# Side-chain edits in a minibinder against a Paraburkholderia surface antigen domain protein

The surface that the binder covers combines helices, strands and long loops, with leucine, methionine and phenylalanine side chains lying among polar and charged ones. It belongs to a surface antigen domain-containing protein from Paraburkholderia, and the sequence used may be a single domain of it.

Target sequence: MPLKIRTPLRATQFAGLALAGALLNMNAVAGTSNLGFLNNTPLAYMKQPDMDSLNRAIDSALESKADGETAAWNNHGLGNGVAIDADLTPTQTTTQDQRTCRHLAVTLRAKGQSLDLHPQYCRAGKGKWQLLKRK

The binder was a 90-residue miniprotein with two strands followed by two helices.

Starting design: GPYVRLDLTLEIEELGDGRHRVTPAFSAELSPEADAEIRRDARDAGRTMTESLLAAAAGPRESVERLYARFVIYILAFEEKYENRLRARQ

This is the structural model for those sequences.
Amino acid sequence: MPLKIRTPLRATQFAGLALAGALLNMNAVAGTSNLGFLNNTPLAYMKQPDMDSLNRAIDSALESKADGETAAWNNHGLGNGVAIDADLTPTQTTTQDQRTCRHLAVTLRAKGQSLDLHPQYCRAGKGKWQLLKRK
Amino acid sequence: GPYVRLDLTLEIEELGDGRHRVTPAFSAELSPEADAEIRRDARDAGRTMTESLLAAAAGPRESVERLYARFVIYILAFEEKYENRLRARQ
């Protein structure tokens, strides 16, 4: 659903180098300094390239794995000095009126810590899998 | 049972010159037994996520969408961590 909200344009002084630096620094700003709850979870170590790679692996698992079948993921080669890995297992697939939803059991691991997540993804027809934002 | 629920929504308006106006909205619904740490962490999450998404509006739309997707995962982790903590105290 396209969403639109009316507000004035922001100043263009941020265009060039400031925007490029802001994108890189946003990953640092979005790090753990203001998100203390991430401490002692594997998410504390994930950088944006790791998250992008994990999201691609999630899409692949949702597309190709049967319920109960596990896909493995890791962040090797992505430039992060902290090794991170995950197991991705689709479950509870339902289809109604060309809308397919799947739960995904995610076990994420780093630095001897683990985190279990159970996101739900849905798509219409053969469309893109979208994380269900909330009930 | 105890509950911890965070909601983050994101509206993106195309401005026609490659820029975007973003409107994040954050809310939290926490069981009465949620302690001060959980309540503070929920407020800090809401502030940080909304401020970060607003700052990302100066860059490409796909960067805003990637950041939003990351924050949704963080919200699920918040909920899992703190619901489990509250259940363990029951």

None of these binders was made or assayed, so every structure and outcome here is a prediction. In each round, a script applied one or more edits to the best design so far.

Round 1. The edit p.Ala56Arg replaced an alanine in the binder's first helix that had no steady contact with the target. The modelled interface was essentially unchanged, and the starting design was kept. The pose shifted, but the longer, charged arginine found no lasting partner either.

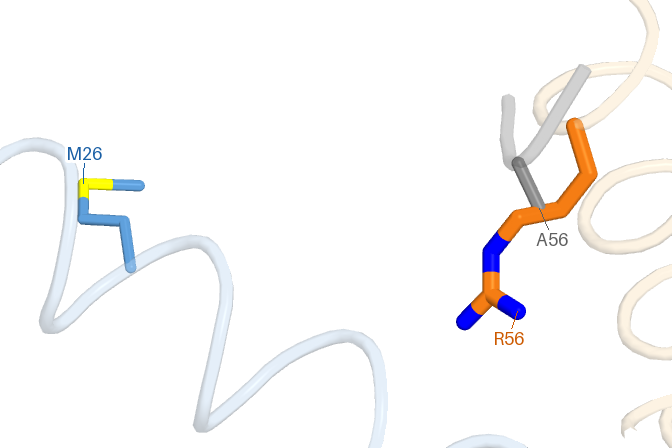
The edit p.Ala56Arg with target Met26, showing the old side chain in gray, the new one in orange and the target in blue. Here and below, any dashes link polar atoms that lie close in one sampled model; a bond that most other predictions lack is treated as absent in the text.

Round 2. In the second strand, p.Arg19Tyr exchanged an arginine without a regular target partner for an aromatic residue. The calculation favored the variant, which became the best design so far. The tyrosine made no steady contact itself. As the pose shifted, binder Arg21 met target Phe14 and binder Ile73 met target Met51, while binder Ala77 left target Leu115. Any benefit was presumably indirect, since contacts at the edited position do not explain it.

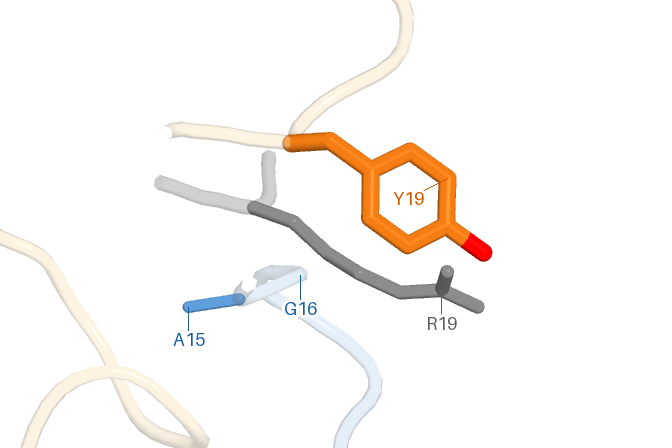
The edit p.Arg19Tyr with target Ala15 and Gly16, the old binder laid onto the new pose.

Round 3. The edit p.Val72Glu put an acid in the second helix, where valine had rested against target Leu131. The modelled interface improved, and the edit was carried forward. The glutamate only grazed that leucine, and binder Leu76 lost it, while binder Arg21 left target Phe14. However, binder Arg5 gained a hydrogen bond to the backbone of target Arg134, binder Glu79 settled against the same residue, and binder Arg70 packed against target Gln48. The gain may have come from this repositioning more than from the charge itself.

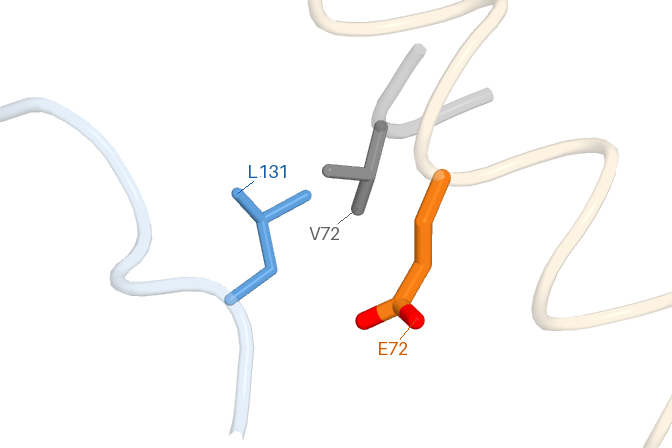
The edit p.Val72Glu beside target Leu131.

Round 4. The edits p.Arg21His and p.Glu29Ser changed two second-strand residues, neither in steady contact at this stage. The calculation had no clear preference, so both were dropped. Neither new residue engaged the target. Binder Asp41 and Tyr74 gained packing against target Phe37, but binder Lys81 lost its hydrogen bond there, among other trades that may have cancelled out.

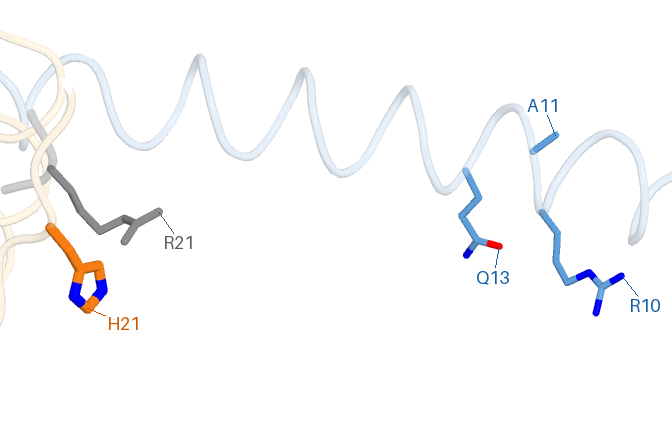
The edit p.Arg21His with target Arg10, Ala11 and Gln13.

Round 5. With p.Glu29Pro, the same unengaged glutamate became a proline. The modelled interface held level, and the edit was not kept. Proline, which often disturbs strands, made no lasting contact. Target Lys133 gained a hydrogen bond from binder Tyr68 and lost a salt bridge to binder Asp7, while binder Arg5 and Lys81 lost bonds to the target backbone.

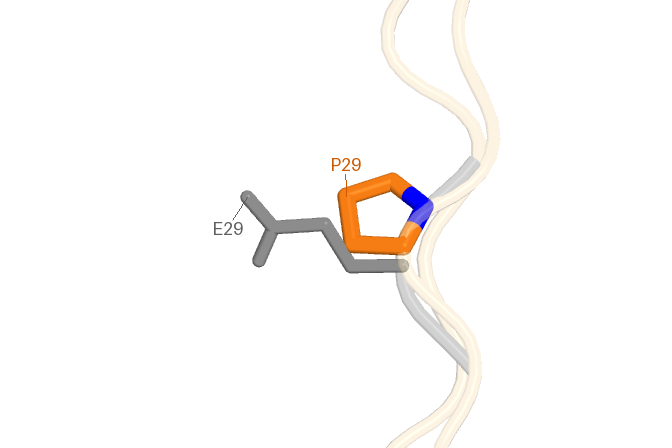
The edit p.Glu29Pro, the old binder laid onto the new pose, with no target residue near enough to draw.

Round 6. The edit p.Arg43Val replaced a first-helix arginine that had no stable hold on the target. The calculation was indifferent, and arginine stayed. Valine also lacked a partner, suggesting that this position contributed little to the interface.

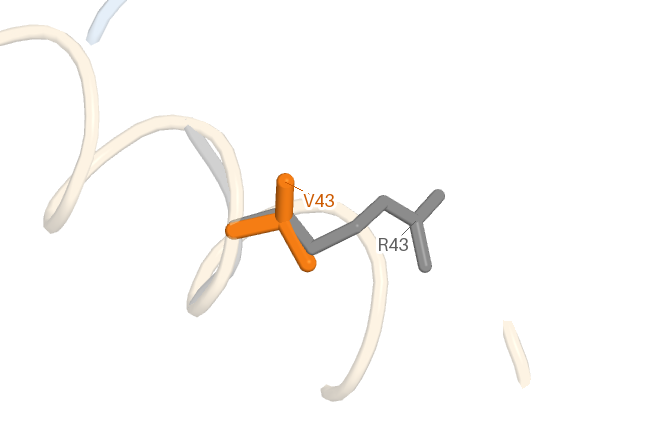
The edit p.Arg43Val, the old binder overlaid on the new pose, with no target residue in drawing range.

Round 7. In the first helix, p.Thr48Val altered a threonine that lay against target Leu35. The modelled interface stayed about the same, and threonine was retained. The similarly shaped valine touched the same leucine, so the hydroxyl was probably dispensable.

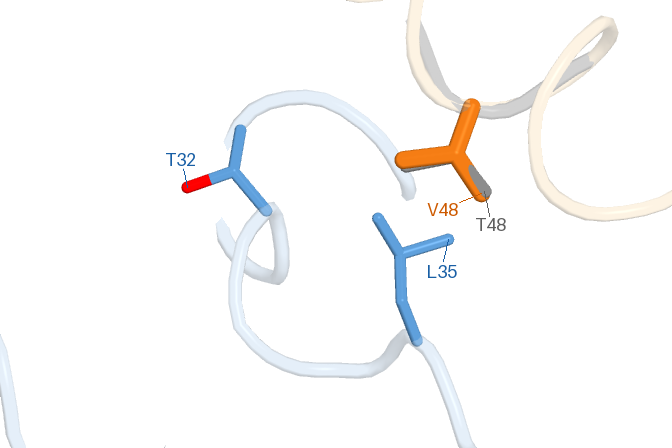
The edit p.Thr48Val with target Thr32 and Leu35, the old binder laid onto the new pose.

Round 8. The edit p.Phe78Val removed a second-helix ring that packed against target Phe37. The modelled interface deteriorated sharply, and the edit was rejected. Valine still reached that phenylalanine, but binder Glu80 lost its contacts with target Leu117 and His118, and binder Arg5 lost its bond to target Arg134. New contacts from binder Glu72 did not compensate. The smaller side chain probably supported the pose less well than a broad ring.

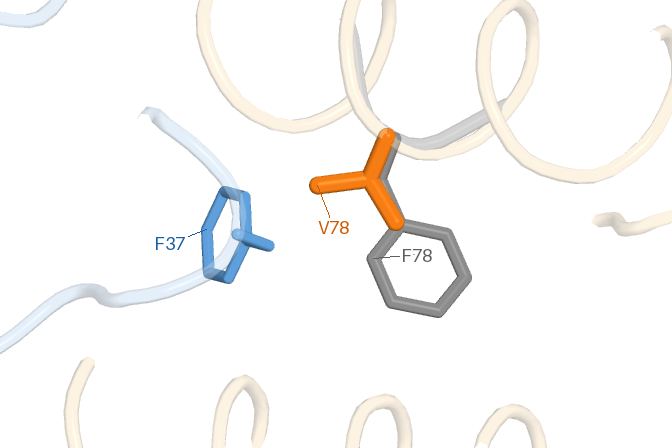
The edit p.Phe78Val with target Phe37, the old binder overlaid on the new pose.

Round 9. Next, p.Phe78Ile put a larger aliphatic residue in place of the same ring facing target Phe37. It was strongly disfavored by the calculation and discarded. Isoleucine kept the contact, but binder Arg5 again lost its bond, and binder Arg66 lost contacts with target Gln48 and Asp52. Hydrophobicity alone seemed insufficient here. Both replacements lack an aromatic face and branch at the beta carbon, which helices accommodate less readily.

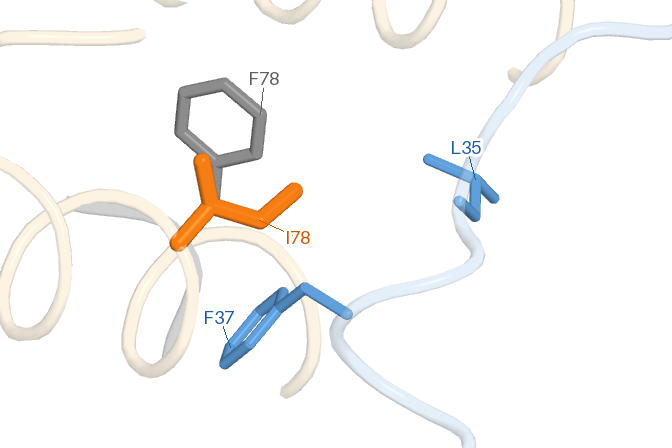
The edit p.Phe78Ile with target Leu35 and Phe37.

Round 10. The edit p.Thr48Ile enlarged the binder residue resting on target Leu35. No clear change in the modelled interface followed, and the edit was set aside. Isoleucine reached target Asn34 as well, perhaps offsetting the loss of the bond between binder Arg5 and target Arg134.

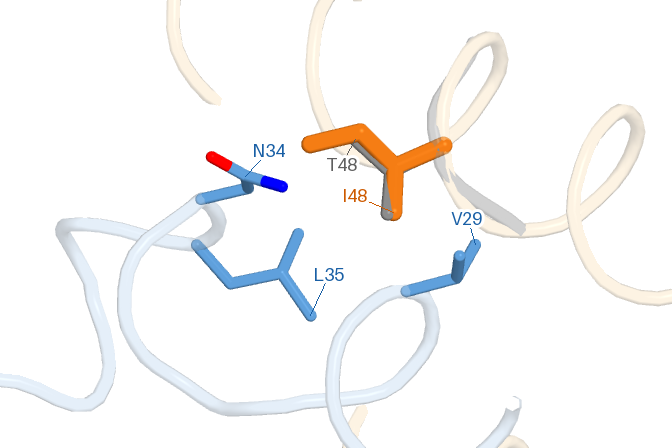
The edit p.Thr48Ile with target Val29, Asn34 and Leu35, the old binder laid onto the new pose.

Round 11. Together, p.His20Arg and p.Glu29Asp changed two second-strand residues without steady partners. The calculation placed the variant level with the best design so far, which stood. The arginine leaned on target Leu9, apparently to little effect, and the aspartate remained unengaged.

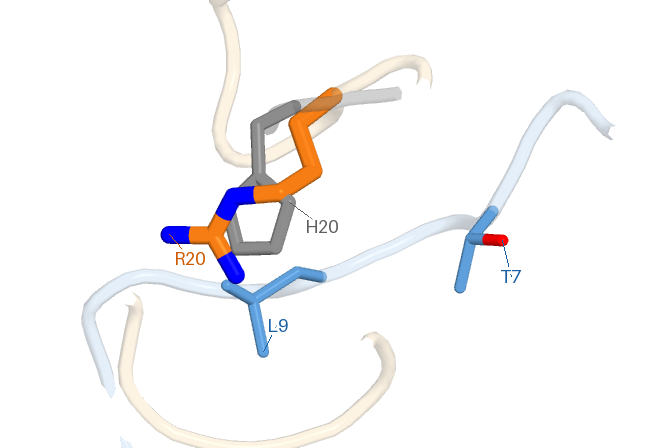
The edit p.His20Arg with target Thr7 and Leu9, the old binder overlaid on the new pose.

Round 12. In the second helix, p.Lys81Trp replaced a lysine that hydrogen-bonded to the backbone of target Phe37. The calculation heavily disfavored it, and lysine stayed. The variant could not be placed reliably on the target, so its contacts are unknown. A bulky, rigid indole may not fit where a flexible amine-tipped chain had reached the backbone.

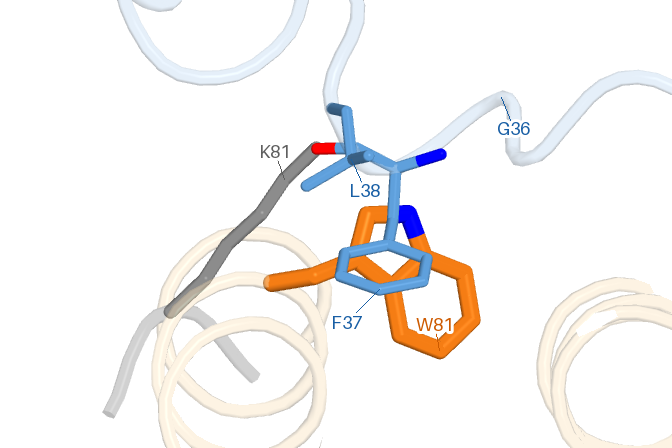
The edit p.Lys81Trp with target Gly36, Phe37 and Leu38, the variant laid onto the earlier design's pose.

Round 13. The edits p.Tyr19Ser and p.Arg39Leu replaced a strand tyrosine that brushed target Thr7 and a first-helix arginine with no regular contact. The modelled interface neither improved nor deteriorated, and neither edit was kept. Both new residues lacked steady partners, suggesting that the tyrosine's light touch mattered little.

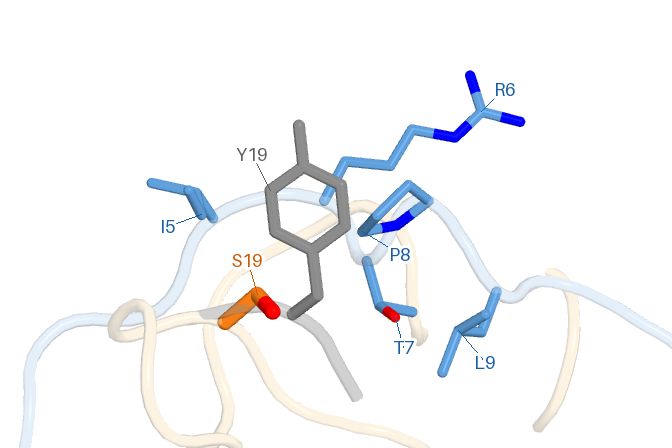
The edit p.Tyr19Ser with target Ile5, Arg6, Thr7, Pro8 and Leu9.

Round 14. On its own, p.Glu29Asp shortened the unengaged second-strand acid. The calculation treated it as neutral, so glutamate remained. Aspartate made no lasting contact, although binder Glu72 settled against target Leu131. Every residue tried at this position had stayed out of the interface, which probably explains the tolerance.

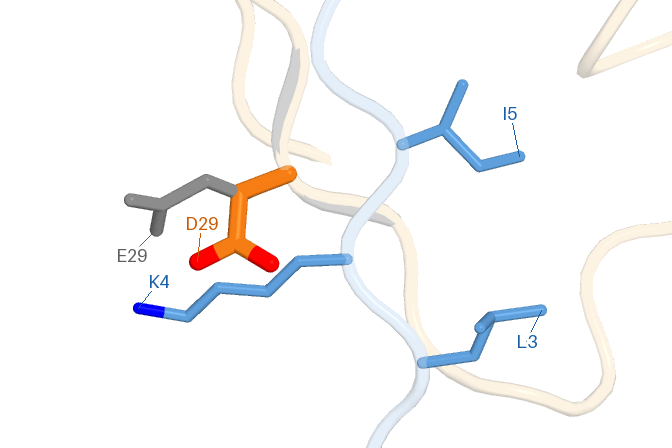
The edit p.Glu29Asp with target Leu3, Lys4 and Ile5, the old binder laid onto the new pose.

Round 15. The edits p.Glu51Pro and p.Glu83Asn removed a first-helix glutamate that skimmed target Val29 and a second-helix glutamate salt-bridged to target Arg134. The modelled interface deteriorated greatly, and both were rejected. The binder adopted a different pose, with proline against target Leu38 and asparagine lacking a partner. Proline may have distorted its helix, and the neutral amide could not form the salt bridge, but the two effects were not separated.

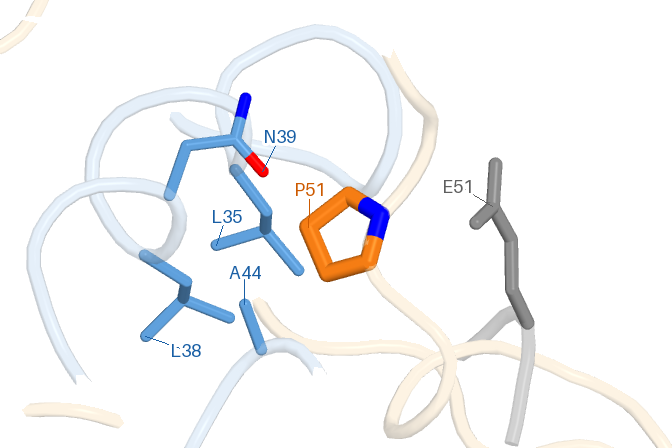
The edit p.Glu51Pro with target Leu35, Leu38, Asn39 and Ala44, the old binder overlaid on the new pose.

Round 16. With p.Gly18Leu and p.Tyr19Gln, an unengaged loop glycine changed along with the tyrosine that grazed target Thr7. The computed result was a near tie, and the best design so far stood. Neither replacement made steady contact. New packing elsewhere, including binder Arg70 against target Lys47 and binder Tyr74 against target Thr32, brought no evident advantage.

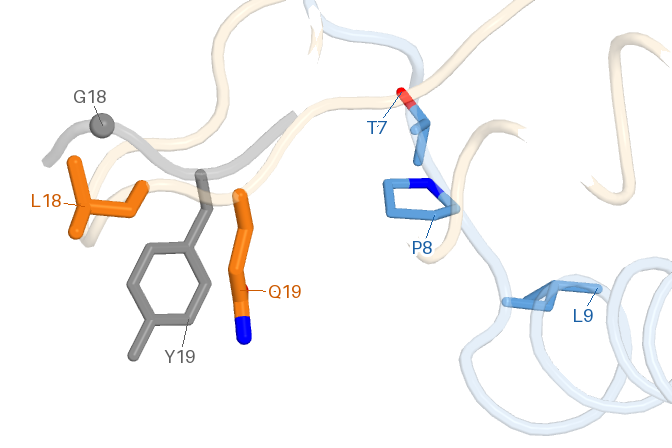
The edits p.Tyr19Gln and p.Gly18Leu with target Thr7, Pro8 and Leu9.

Round 17. This round combined p.Arg5Phe in the first strand with p.Leu76Val in the second helix. The arginine had packed against target Arg134 and Lys135 and hydrogen-bonded to their backbone, holding its positive charge near that of target Arg134. The leucine had touched target Leu117 and Pro119. The pair was favored by the calculation and carried forward. Phenylalanine kept the packing without the hydrogen bonds, while valine kept the leucine's partners and added target Leu131. Binder Arg70 and Glu72 gained packing, and binder Glu79 lost some. Relief of charge repulsion and a closer hydrophobic fit are both plausible, but neither edit can be credited alone.

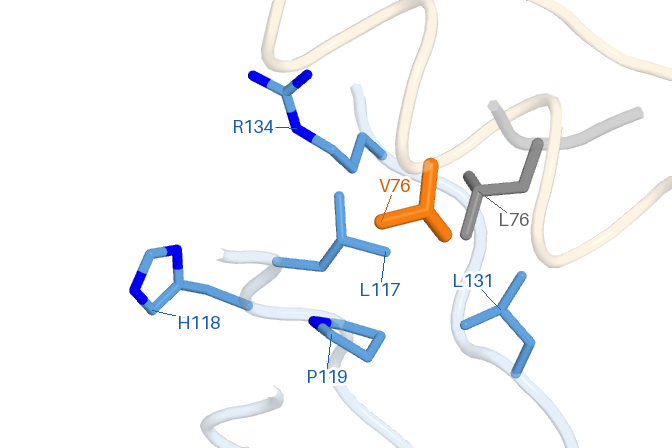
The edit p.Leu76Val with target Leu117, His118, Pro119, Leu131 and Arg134.

Round 18. The edits p.Ser27Asn and p.Glu72Met replaced an unengaged second-strand serine and the glutamate now resting on target Leu131. The modelled interface was much as before, and neither was adopted. Asparagine found no partner, while methionine lay against target Leu131 and Lys133. A negative charge therefore seemed unnecessary at binder position 72.

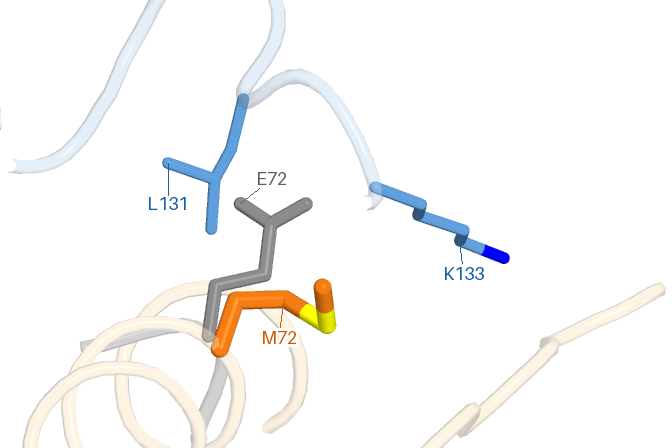
The edit p.Glu72Met with target Leu131 and Lys133.

Round 19. The edit p.Tyr19Arg restored the starting residue in place of a tyrosine that now had no steady contact. The calculation favored neither version, so tyrosine stayed. Arginine was also unengaged. The advantage seen in round 2 may have depended on the earlier sequence and pose.

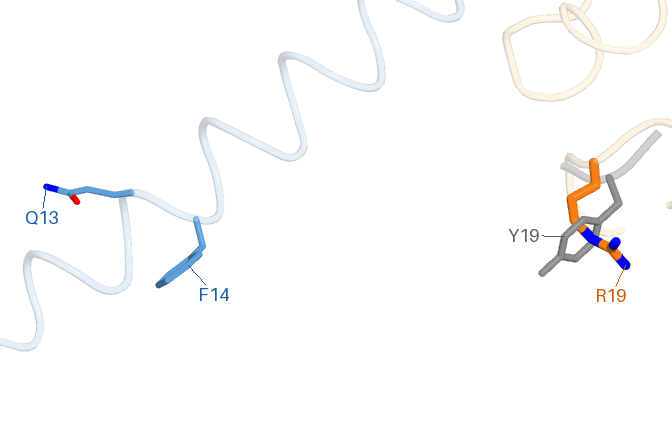
The edit p.Tyr19Arg with target Gln13 and Phe14.

The best design overall came from round 17 and carried p.Arg5Phe, p.Arg19Tyr, p.Val72Glu and p.Leu76Val. The calculation favored it over the start by a wide margin, and its interface was predicted with confidence.

Final design: GPYVFLDLTLEIEELGDGYHRVTPAFSAELSPEADAEIRRDARDAGRTMTESLLAAAAGPRESVERLYARFEIYIVAFEEKYENRLRARQ

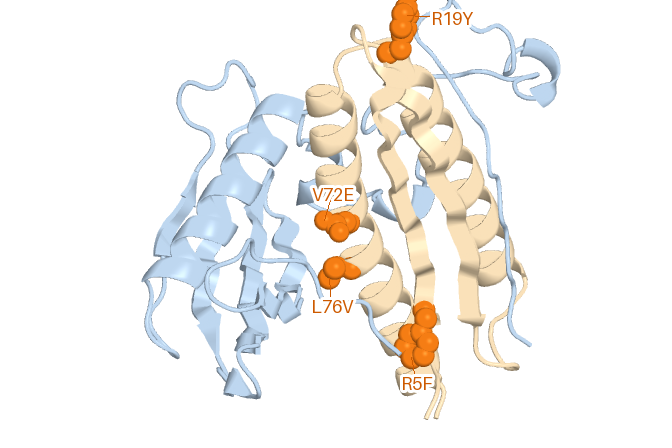
The whole final complex, with the target in pale blue, the binder in pale orange and the side chains that differ from the start as orange spheres.

The predictions favor a binder whose second helix carries most of the interface. Binder Tyr74, Phe78 and Tyr82 gathered around target Phe37, binder Ile73 covered target Leu43 and Met51, and binder Val76 fitted against target Leu117, Pro119 and Leu131. Polar links surrounded this hydrophobic center. Binder Arg66 paired with target Asp52, binder Arg70 bonded to target Gln48, binder Glu80 to target His118 and binder Lys81 to the backbone of target Phe37, while binder Glu79 and Glu83 paired with target Arg134. Many of these positions were never edited, so their importance is inferred from contacts.

The binder's first strand held the target's basic tail, through backbone hydrogen bonds from binder Val4 and Leu8, a salt bridge from binder Asp7 to target Lys133, and packing by binder Phe5. Binder positions 29 and 48 tolerated every replacement tried, and position 72 accepted glutamate or methionine.

For the binder, the predictions thus favor an aromatic ring at position 78, a slender hydrogen-bond donor at 81 and, as a pair, an uncharged ring at 5 with a compact hydrophobic residue at 76. They argue against beta-branched residues at 78, tryptophan at 81, and a helix proline at 51 combined with loss of the acid at 83.